# Mutating a nanobody against a Neobacillus BRCT domain-containing protein

Target, a BRCT domain-containing protein from Neobacillus: MFDDNHTFFDKIIVFIGELQQLEIKTAMQKVVDLGGVIKSGVSSKTHYLVIGIQDKSLVCEDGLSTEGEKAYDLINKEINIKVINESQFMSLIGYL

Starting nanobody, numbered sequentially along the chain: EVQLVESGGGLVQAGGSLRLSCVASGITLSDNLLAWYRQPPGNERDWVATIIDGITRYADSVKGRFTVSRDNAKNTLYLQMNSLEPEDTATYYCWDNWYRIWGQGTLVTVSS

Predicted complex (target, then binder):
């Protein structure tokens, strides 16, 4: 049953990187349980971008993956996307 | 009252340095994505630098010259600007992505 007052209700959420405290699949399921929509890539329709730990062996010069670099380029032009880290995400879903 | 207040701007000679500060009140900057933007006279507001956690990103035009950092204990975002060029002349704004608020801006003028 959805809580239609929750921050994620009817919102598009994208994850990049890995979470330390939660498997990414579990995090995605929690978003869906709260009425949110998971997408695989950032777009101008994205409401929340959750930034996890980037694999350092796969990152570019600035410490971001190629996917992370594309996401940040979009965010620089589309400032309505809210960017949060794992701790903020965990708080929003009630694990903190 | 919720606000961001920039300071540290002024007139500086080319090649000089300035350190800008952005102090938040009424909110906690914490882990939010924070950014600096600048608006050159007669132009649109341009992205300068972004920080979230330990990841920083810079516009190509300022890479190697500017450094963004934050001090969560002081609720303050910083921009260290070195090797300033006349093209860096602009009003500089800080931005908190989570709260979607701008500061009022601080003017930096770089003379040749």
């Amino acid at each position: 049953m959805f809580d239609d007052n929750h921050t994620f209700f009817d919102k598009i959420i994208v994850f990049i990187g890995e979470l330390q405290q939660l498997e990414i699949k579990t995090a995605m399921q929690k978003v869906v349980d709260l009425g949110g929509v998971i997408k695989s890539g950032v777009s101008s329709k994205t409401h929340y971008l959750v930034i996890g730990i980037q694999d350092k062996s796969l990152v570019c010069e600035d410490g971001l993956s190629t996917e992370g670099e594309k996401a940040y380029d979009l965010i620089n032009k589309e400032i309505n996307i809210k960017v949060i880290n794992e701790s903020q995400f965990m708080s929003l879903i009630g694990y903190l | 009252e919720v606000q961001l207040v920039e300071s540290g701007g002024g007139l500086v000679q080319a090649g000089g340095s300035l350190r800008l500060s952005c102090v938040a009140s009424g909110i906690t900057l914490s882990d939010n994505l924070l950014a600096w933007y600048r608006q050159p006279p007669g132009n649109e507001r341009d992205w300068v630098a972004t920080i979230i956690d330990g990841i920083t990103r810079y516009a190509d035009s300022v890479k190697g010259r500017f450094t963004v950092s934050r001090d969560n204990a002081k609720n303050t975002l910083y921009l260290q600007m070195n090797s300033l060029e006349p093209e860096d002349t602009a009003t500089y704004y800080c931005w908190d992505n989570w709260y979607r608020i701008w500061g009022q801006g601080t003017l930096v003028t770089v003379s040749s």

All structures and binding outcomes here are computational estimates, and none has been measured.

## 1. Arg57→Tyr + Arg100→Phe

Binder Arg57, in CDR2, formed salt bridges with target Asp62 and Asp73 and lay against Leu64 and Tyr72. Binder Arg100, in CDR3, hydrogen-bonded to the target's Asn80 backbone, close to the like-charged Lys82.

Predicted binding was far weaker than for the starting design, which remained the running best. The mutant could not be placed reliably, so the contacts offered no explanation.

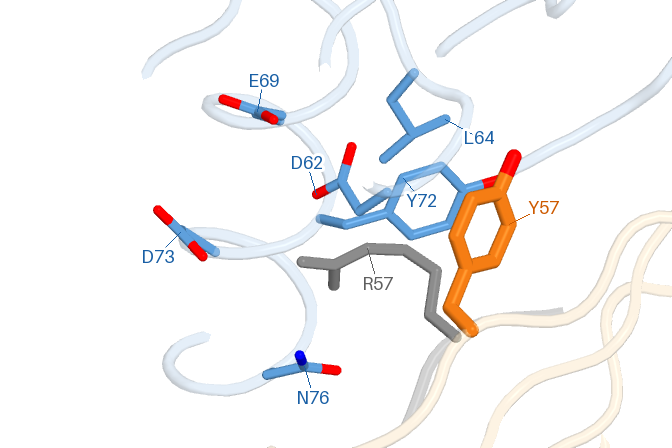
Arg57→Tyr near target Asp62, Leu64, Tyr72 and Asp73, with the old side chain gray, the new one orange and target residues blue. The close-ups each come from a single predicted structure, whose polar contacts are dashed; the text goes by what most predictions agree on, which may be fewer bonds.

## 2. Leu33→Tyr + Ile55→Arg

Binder Leu33, in CDR1, rested on target Val83, and Ile55, in CDR2, on target Leu64.

This pair was predicted to bind more loosely than the running best and was dropped. Its pose was uncertain, but larger, more polar side chains may have suited these hydrophobic contacts poorly.

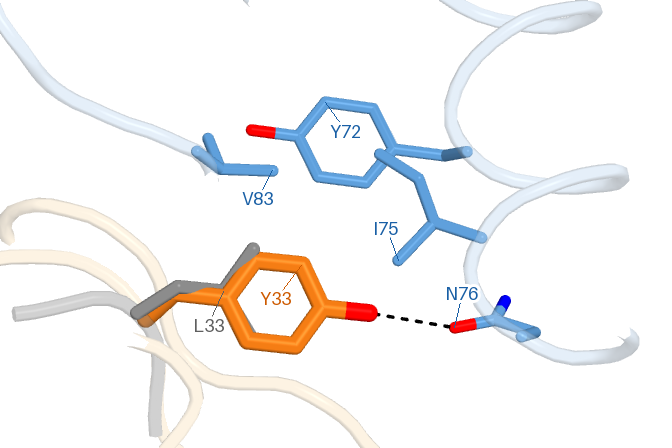
Leu33→Tyr near target Tyr72, Ile75, Asn76 and Val83.

## 3. Thr50→Ser + Asn97→Gly

Binder Thr50, in CDR2, grazed target Tyr72 and Asn76. Binder Asn97, in CDR3, hydrogen-bonded to the backbone of target Ile81 and Val83 and touched Lys82.

The modelled complex seemed much more loosely bound, and neither mutation was kept. No dependable pose emerged. Glycine has no side chain to offer that backbone, a plausible cause.

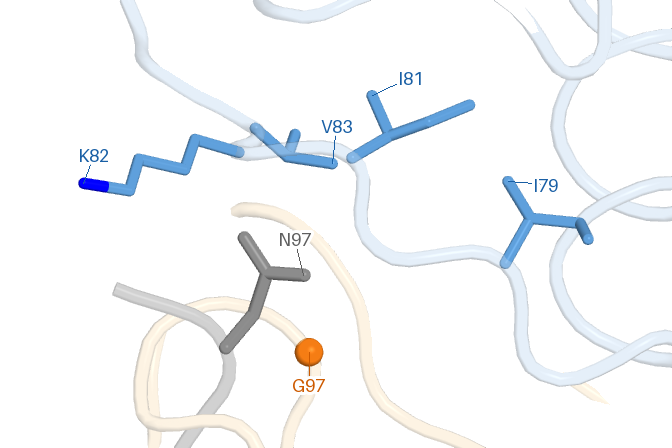
Asn97→Gly beside target Ile81, Lys82 and Val83.

## 4. Arg57→Pro + Arg100→Gln

Binder Arg57 still held its salt bridges to target Asp62 and Asp73, and Arg100 still sat near target Lys82.

The mutant gained predicted affinity and became the running best. Pro57 gave up the salt bridges but stayed against target Leu64 and Tyr72, while Gln100 hydrogen-bonded to the Ile79 backbone. Binder Thr50 gained a hydrogen bond to target Asn76, and binder Ile52 left Val83. Relief of charge repulsion or a stiffer CDR2 could have helped.

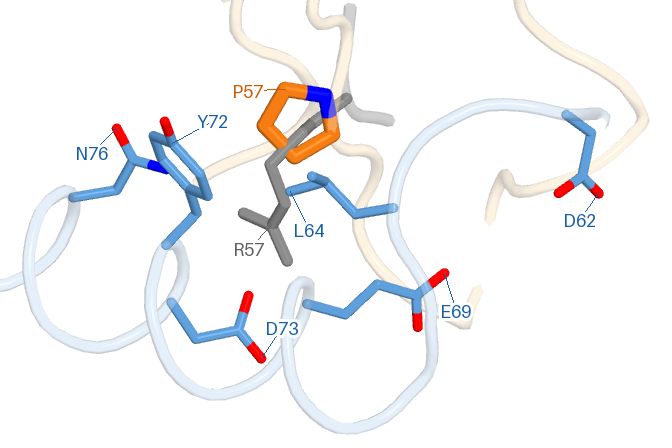
Arg57→Pro near target Asp62, Leu64, Tyr72 and Asp73.

## 5. Thr50→Asn + Asp53→Pro

In CDR2, binder Thr50 now hydrogen-bonded to target Asn76, and Asp53 to target Asn85.

The prediction favored the running best by a wide margin. Asn50 lay against target Tyr72 instead, and Pro53 found no stable partner. Losing both hydrogen bonds was the likely cost.

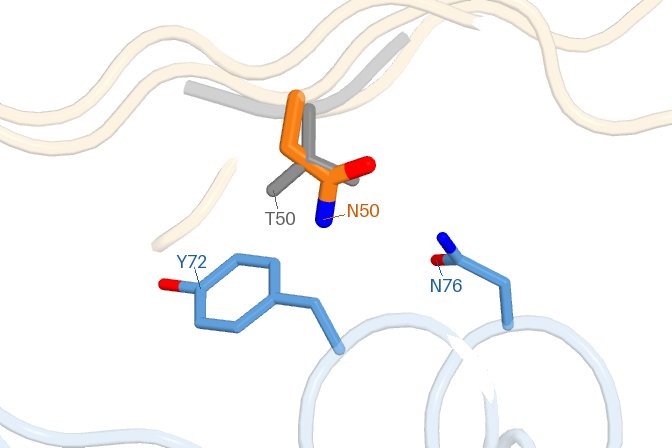
Thr50→Asn beside target Tyr72 and Asn76.

## 6. Leu33→Ala + Asn97→Asp

Binder Leu33 and Asn97 both touched target Val83, with Asn97 also bonded to the backbone there and at Ile81.

Computed binding strength fell far below the running best, and the pose was unresolved. Aspartate resembles asparagine in shape but lacks the amide NH₂ that can donate to backbone carbonyls. Alanine may also have left Val83 poorly covered.

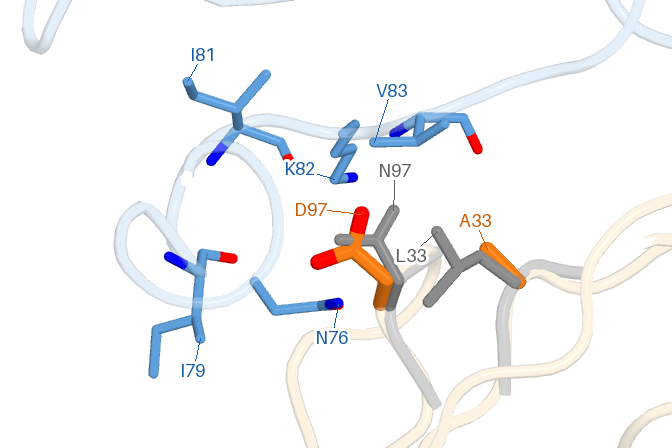
Asn97→Asp + Leu33→Ala, laid onto the earlier design's pose, near target Asn76, Ile81, Lys82 and Val83.

## 7. Leu33→Arg + Ile55→Tyr

Binder Leu33 covered target Val83, and Ile55 now touched both Leu64 and Tyr72.

This mutant was expected to bind far more loosely and was set aside. Arg33 still reached Val83, but Tyr55 kept only Tyr72. Binder Tyr37 and Thr50 lost their hydrogen bonds to target Asn76, and Pro57 left Leu64, suggesting that the added bulk shifted the interface.

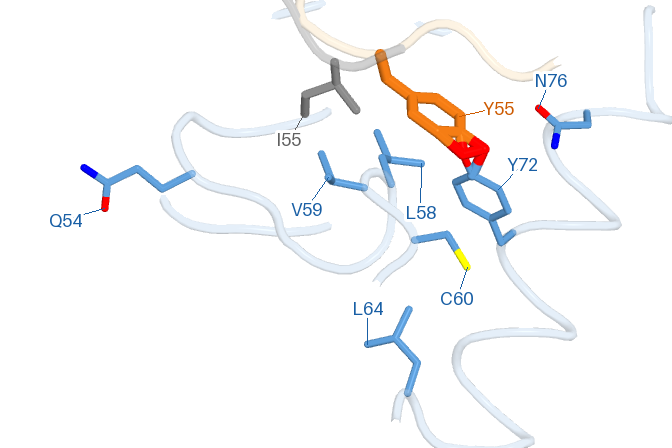
Ile55→Tyr near target Leu64, Tyr72 and Asn76.

## 8. Asp31→Gln + Trp98→Gly

Binder Asp31, in CDR1, touched target Gln88. Trp98, in CDR3, lay against target Tyr48, Lys82, Ile84 and Leu92, its backbone hydrogen-bonded to Lys82.

The complex seemed looser in the prediction, so the running best stood. Gln31 retained the Gln88 contact, whereas Gly98 only brushed Lys82. Stripping the ring from this largely hydrophobic patch probably mattered more.

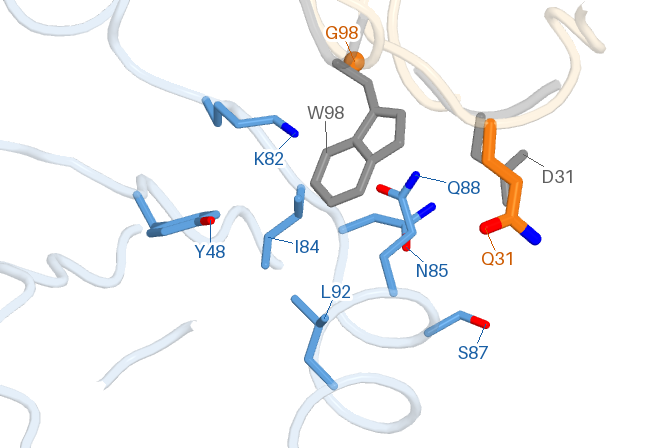
Trp98→Gly + Asp31→Gln near target Tyr48, Lys82, Ile84, Gln88 and Leu92.

## 9. Asp53→Thr + Ile55→Trp

Binder Asp53 hydrogen-bonded to target Asn85, and Ile55 sat on Leu64 and Tyr72.

The mutant lost predicted affinity and was not kept. Both replacements preserved those contacts, and binder Ile52 gained target Val83 and Ile84. However, binder Tyr37 and Thr50 again lost their bonds to Asn76, and Pro57 left Leu64. A large ring at 55 may have displaced its neighbors.

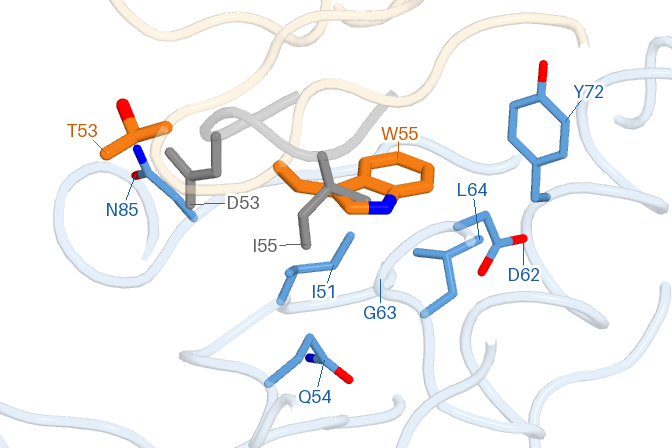
Ile55→Trp + Asp53→Thr near target Leu64, Tyr72 and Asn85.

## 10. Asp53→Glu + Asn97→Asp

Binder Asp53 bonded to target Asn85, and Asn97 to the backbone of target Ile81 and Val83.

The running best held a large predicted advantage, and the mutant had no trustworthy pose. Asp97 had now fared badly with different partners, which cast suspicion on it without clearing Glu53.

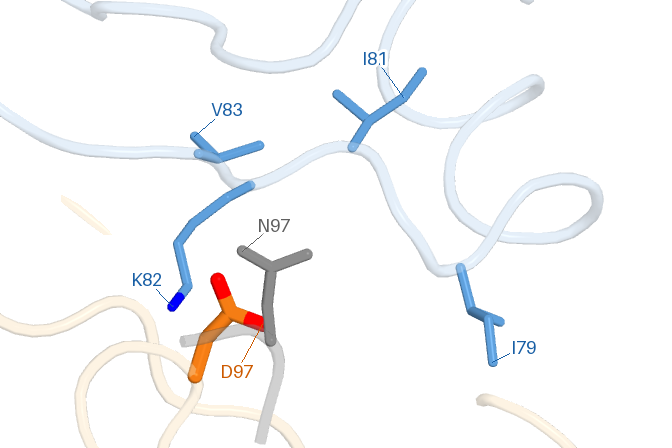
Asn97→Asp beside target Ile81, Lys82 and Val83.

## 11. Pro57→Tyr + Asn97→His

Binder Pro57 lay against target Leu64 and Tyr72, while Asn97 held the backbone of the target's Ile81–Val83 stretch.

Predicted binding strength was far below the running best, with no settled pose. Histidine can donate a hydrogen bond, but perhaps not with asparagine's geometry. Tyr57, also present in mutant 1, could equally have been responsible.

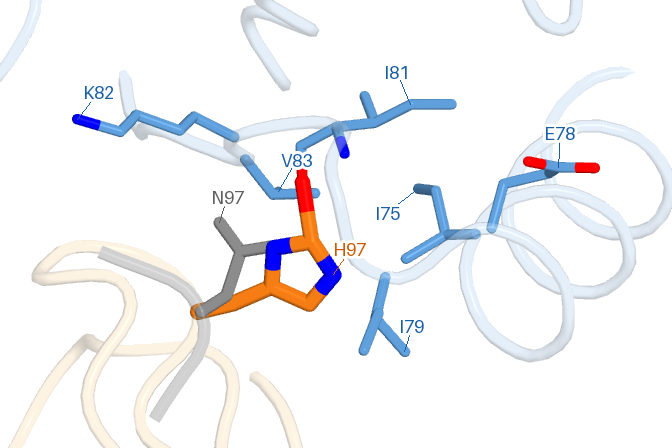
Asn97→His near target Ile75, Ile79, Ile81 and Val83.

## 12. Ile55→Leu + Asn97→Thr

Binder Ile55 touched target Leu64 and Tyr72, and Asn97 bridged the backbone of target Ile81 and Val83.

This pair was modelled as far looser and was discarded. Its placement was uncertain. Leucine is a conservative replacement, so I suspect threonine, which is probably too short to make the same bridge.

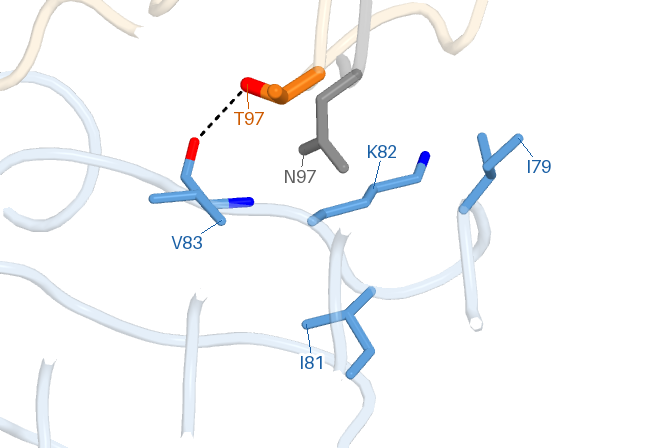
Asn97→Thr beside target Ile81, Lys82 and Val83.

## 13. Trp95→Pro + Gln100→Gly

Both CDR3 residues engaged target Ile79, Trp95 through packing and Gln100 through a hydrogen bond to its backbone.

The computed complex seemed far more loosely bound, leaving the running best unchanged. No reliable pose was found. The mutations removed the side chains holding Ile79, and proline may also have distorted the base of CDR3.

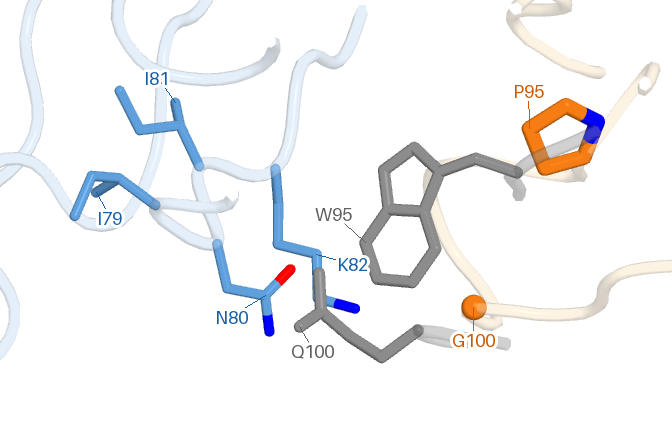
Gln100→Gly + Trp95→Pro near target Ile79, Asn80 and Lys82.

## 14. Leu33→Arg + Ile55→Trp

Binder Leu33 rested on target Val83, and Ile55 on target Leu64 and Tyr72.

The mutant showed a predicted loss of affinity and was dropped. Both new residues kept those contacts, and binder Ile52 gained Val83, but Pro57 left Leu64. The loss was milder than in mutant 7, which differed only in having Tyr55, perhaps because the bonds to target Asn76 survived here.

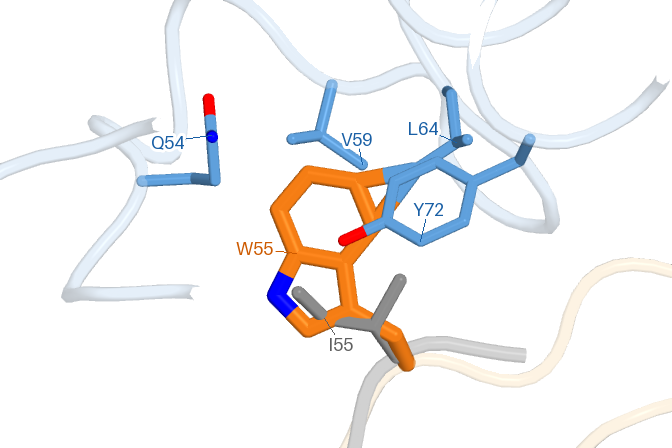
Ile55→Trp near target Gln54, Val59, Leu64 and Tyr72.

## 15. Ile52→Phe + Gly54→Ser

In CDR2, binder Ile52 touched target Ile51, while Gly54 had no lasting contact.

The prediction favored the mutant, which became the running best. Phe52 spread across target Ile51, Val83, Ile84 and Asn85, while Ser54 remained unengaged. Binder Asn32 lost its hydrogen bond to target Gln88, and Pro57 left Leu64. Fuller coverage of the hydrophobic strand residues probably outweighed these losses, though serine may have influenced the loop.

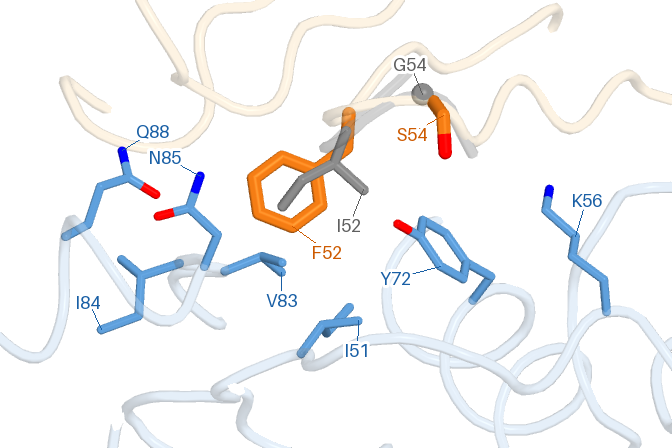
Ile52→Phe + Gly54→Ser near target Ile51, Val83, Ile84 and Asn85.

## 16. Ile55→Ser + Trp98→Tyr

Binder Ile55 sat on target Leu64 and Tyr72. Trp98 covered target Tyr48, Lys82, Ile84 and Leu92, with a backbone hydrogen bond to Lys82.

Predicted binding strength rose above the running best, and both mutations were kept. Ser55 only skimmed its old partners, and Tyr98 lay against target Ile84 and Gln88. Binder Asn32 regained its bond to Gln88, while Asp31 lost its contact there. Smaller side chains may have let the loops settle, but the contacts did not clearly explain the gain.

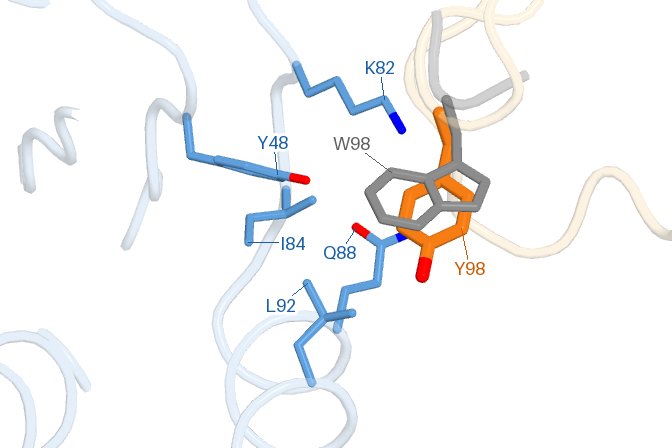
Trp98→Tyr near target Lys82, Ile84, Gln88 and Leu92.

## What the predictions favor

The best design overall carried Ile52→Phe + Gly54→Ser + Ile55→Ser + Arg57→Pro + Trp98→Tyr + Arg100→Gln. It had a confidently modelled interface and was predicted to bind far better than the start.

Final nanobody: EVQLVESGGGLVQAGGSLRLSCVASGITLSDNLLAWYRQPPGNERDWVATIFDSSTPYADSVKGRFTVSRDNAKNTLYLQMNSLEPEDTATYYCWDNYYQIWGQGTLVTVSS

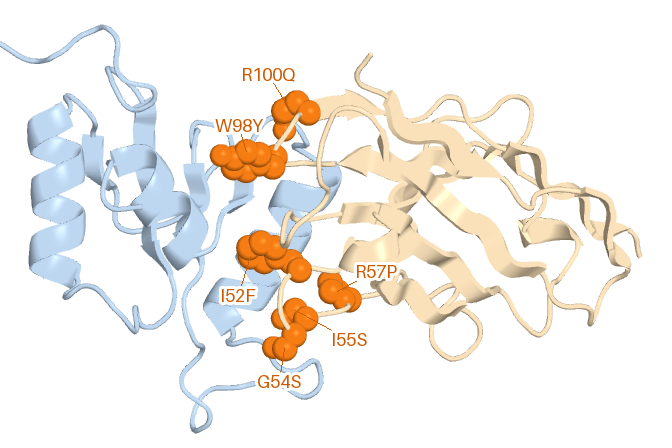
The final complex, with the target pale blue, the binder pale orange and side chains that differ from the start as orange spheres.

The predictions favored hydrophobic cover over the target's strands: binder Phe52 across Ile51, Val83 and Ile84, Leu33 on Val83, and an aromatic residue at 98 on Ile84. Binder Trp95 and Trp102 covered target Ile79, and Pro57 met Tyr72.

Polar contacts surrounded this core. Binder Asn97 bonded to the backbone of target Ile81 and Val83, and every mutant replacing it fared far worse, though each carried another mutation. Binder Tyr37, Trp47 and Thr50 bonded to target Asn76, Gln100 to the Ile79 backbone, Asp31 to Asn85 and Asn32 to Gln88.

Since mutations always came in pairs, single-position preferences remain inferences. The predictions favor keeping Asn97, Leu33, Thr50 and Trp95, with a small residue at 55 and a neutral, polar one at 100. They argue against bulky replacements at 33 and 55, tyrosine at 57 and glycine at 98, and suggest that salt bridges to target Asp62 and Asp73 are dispensable.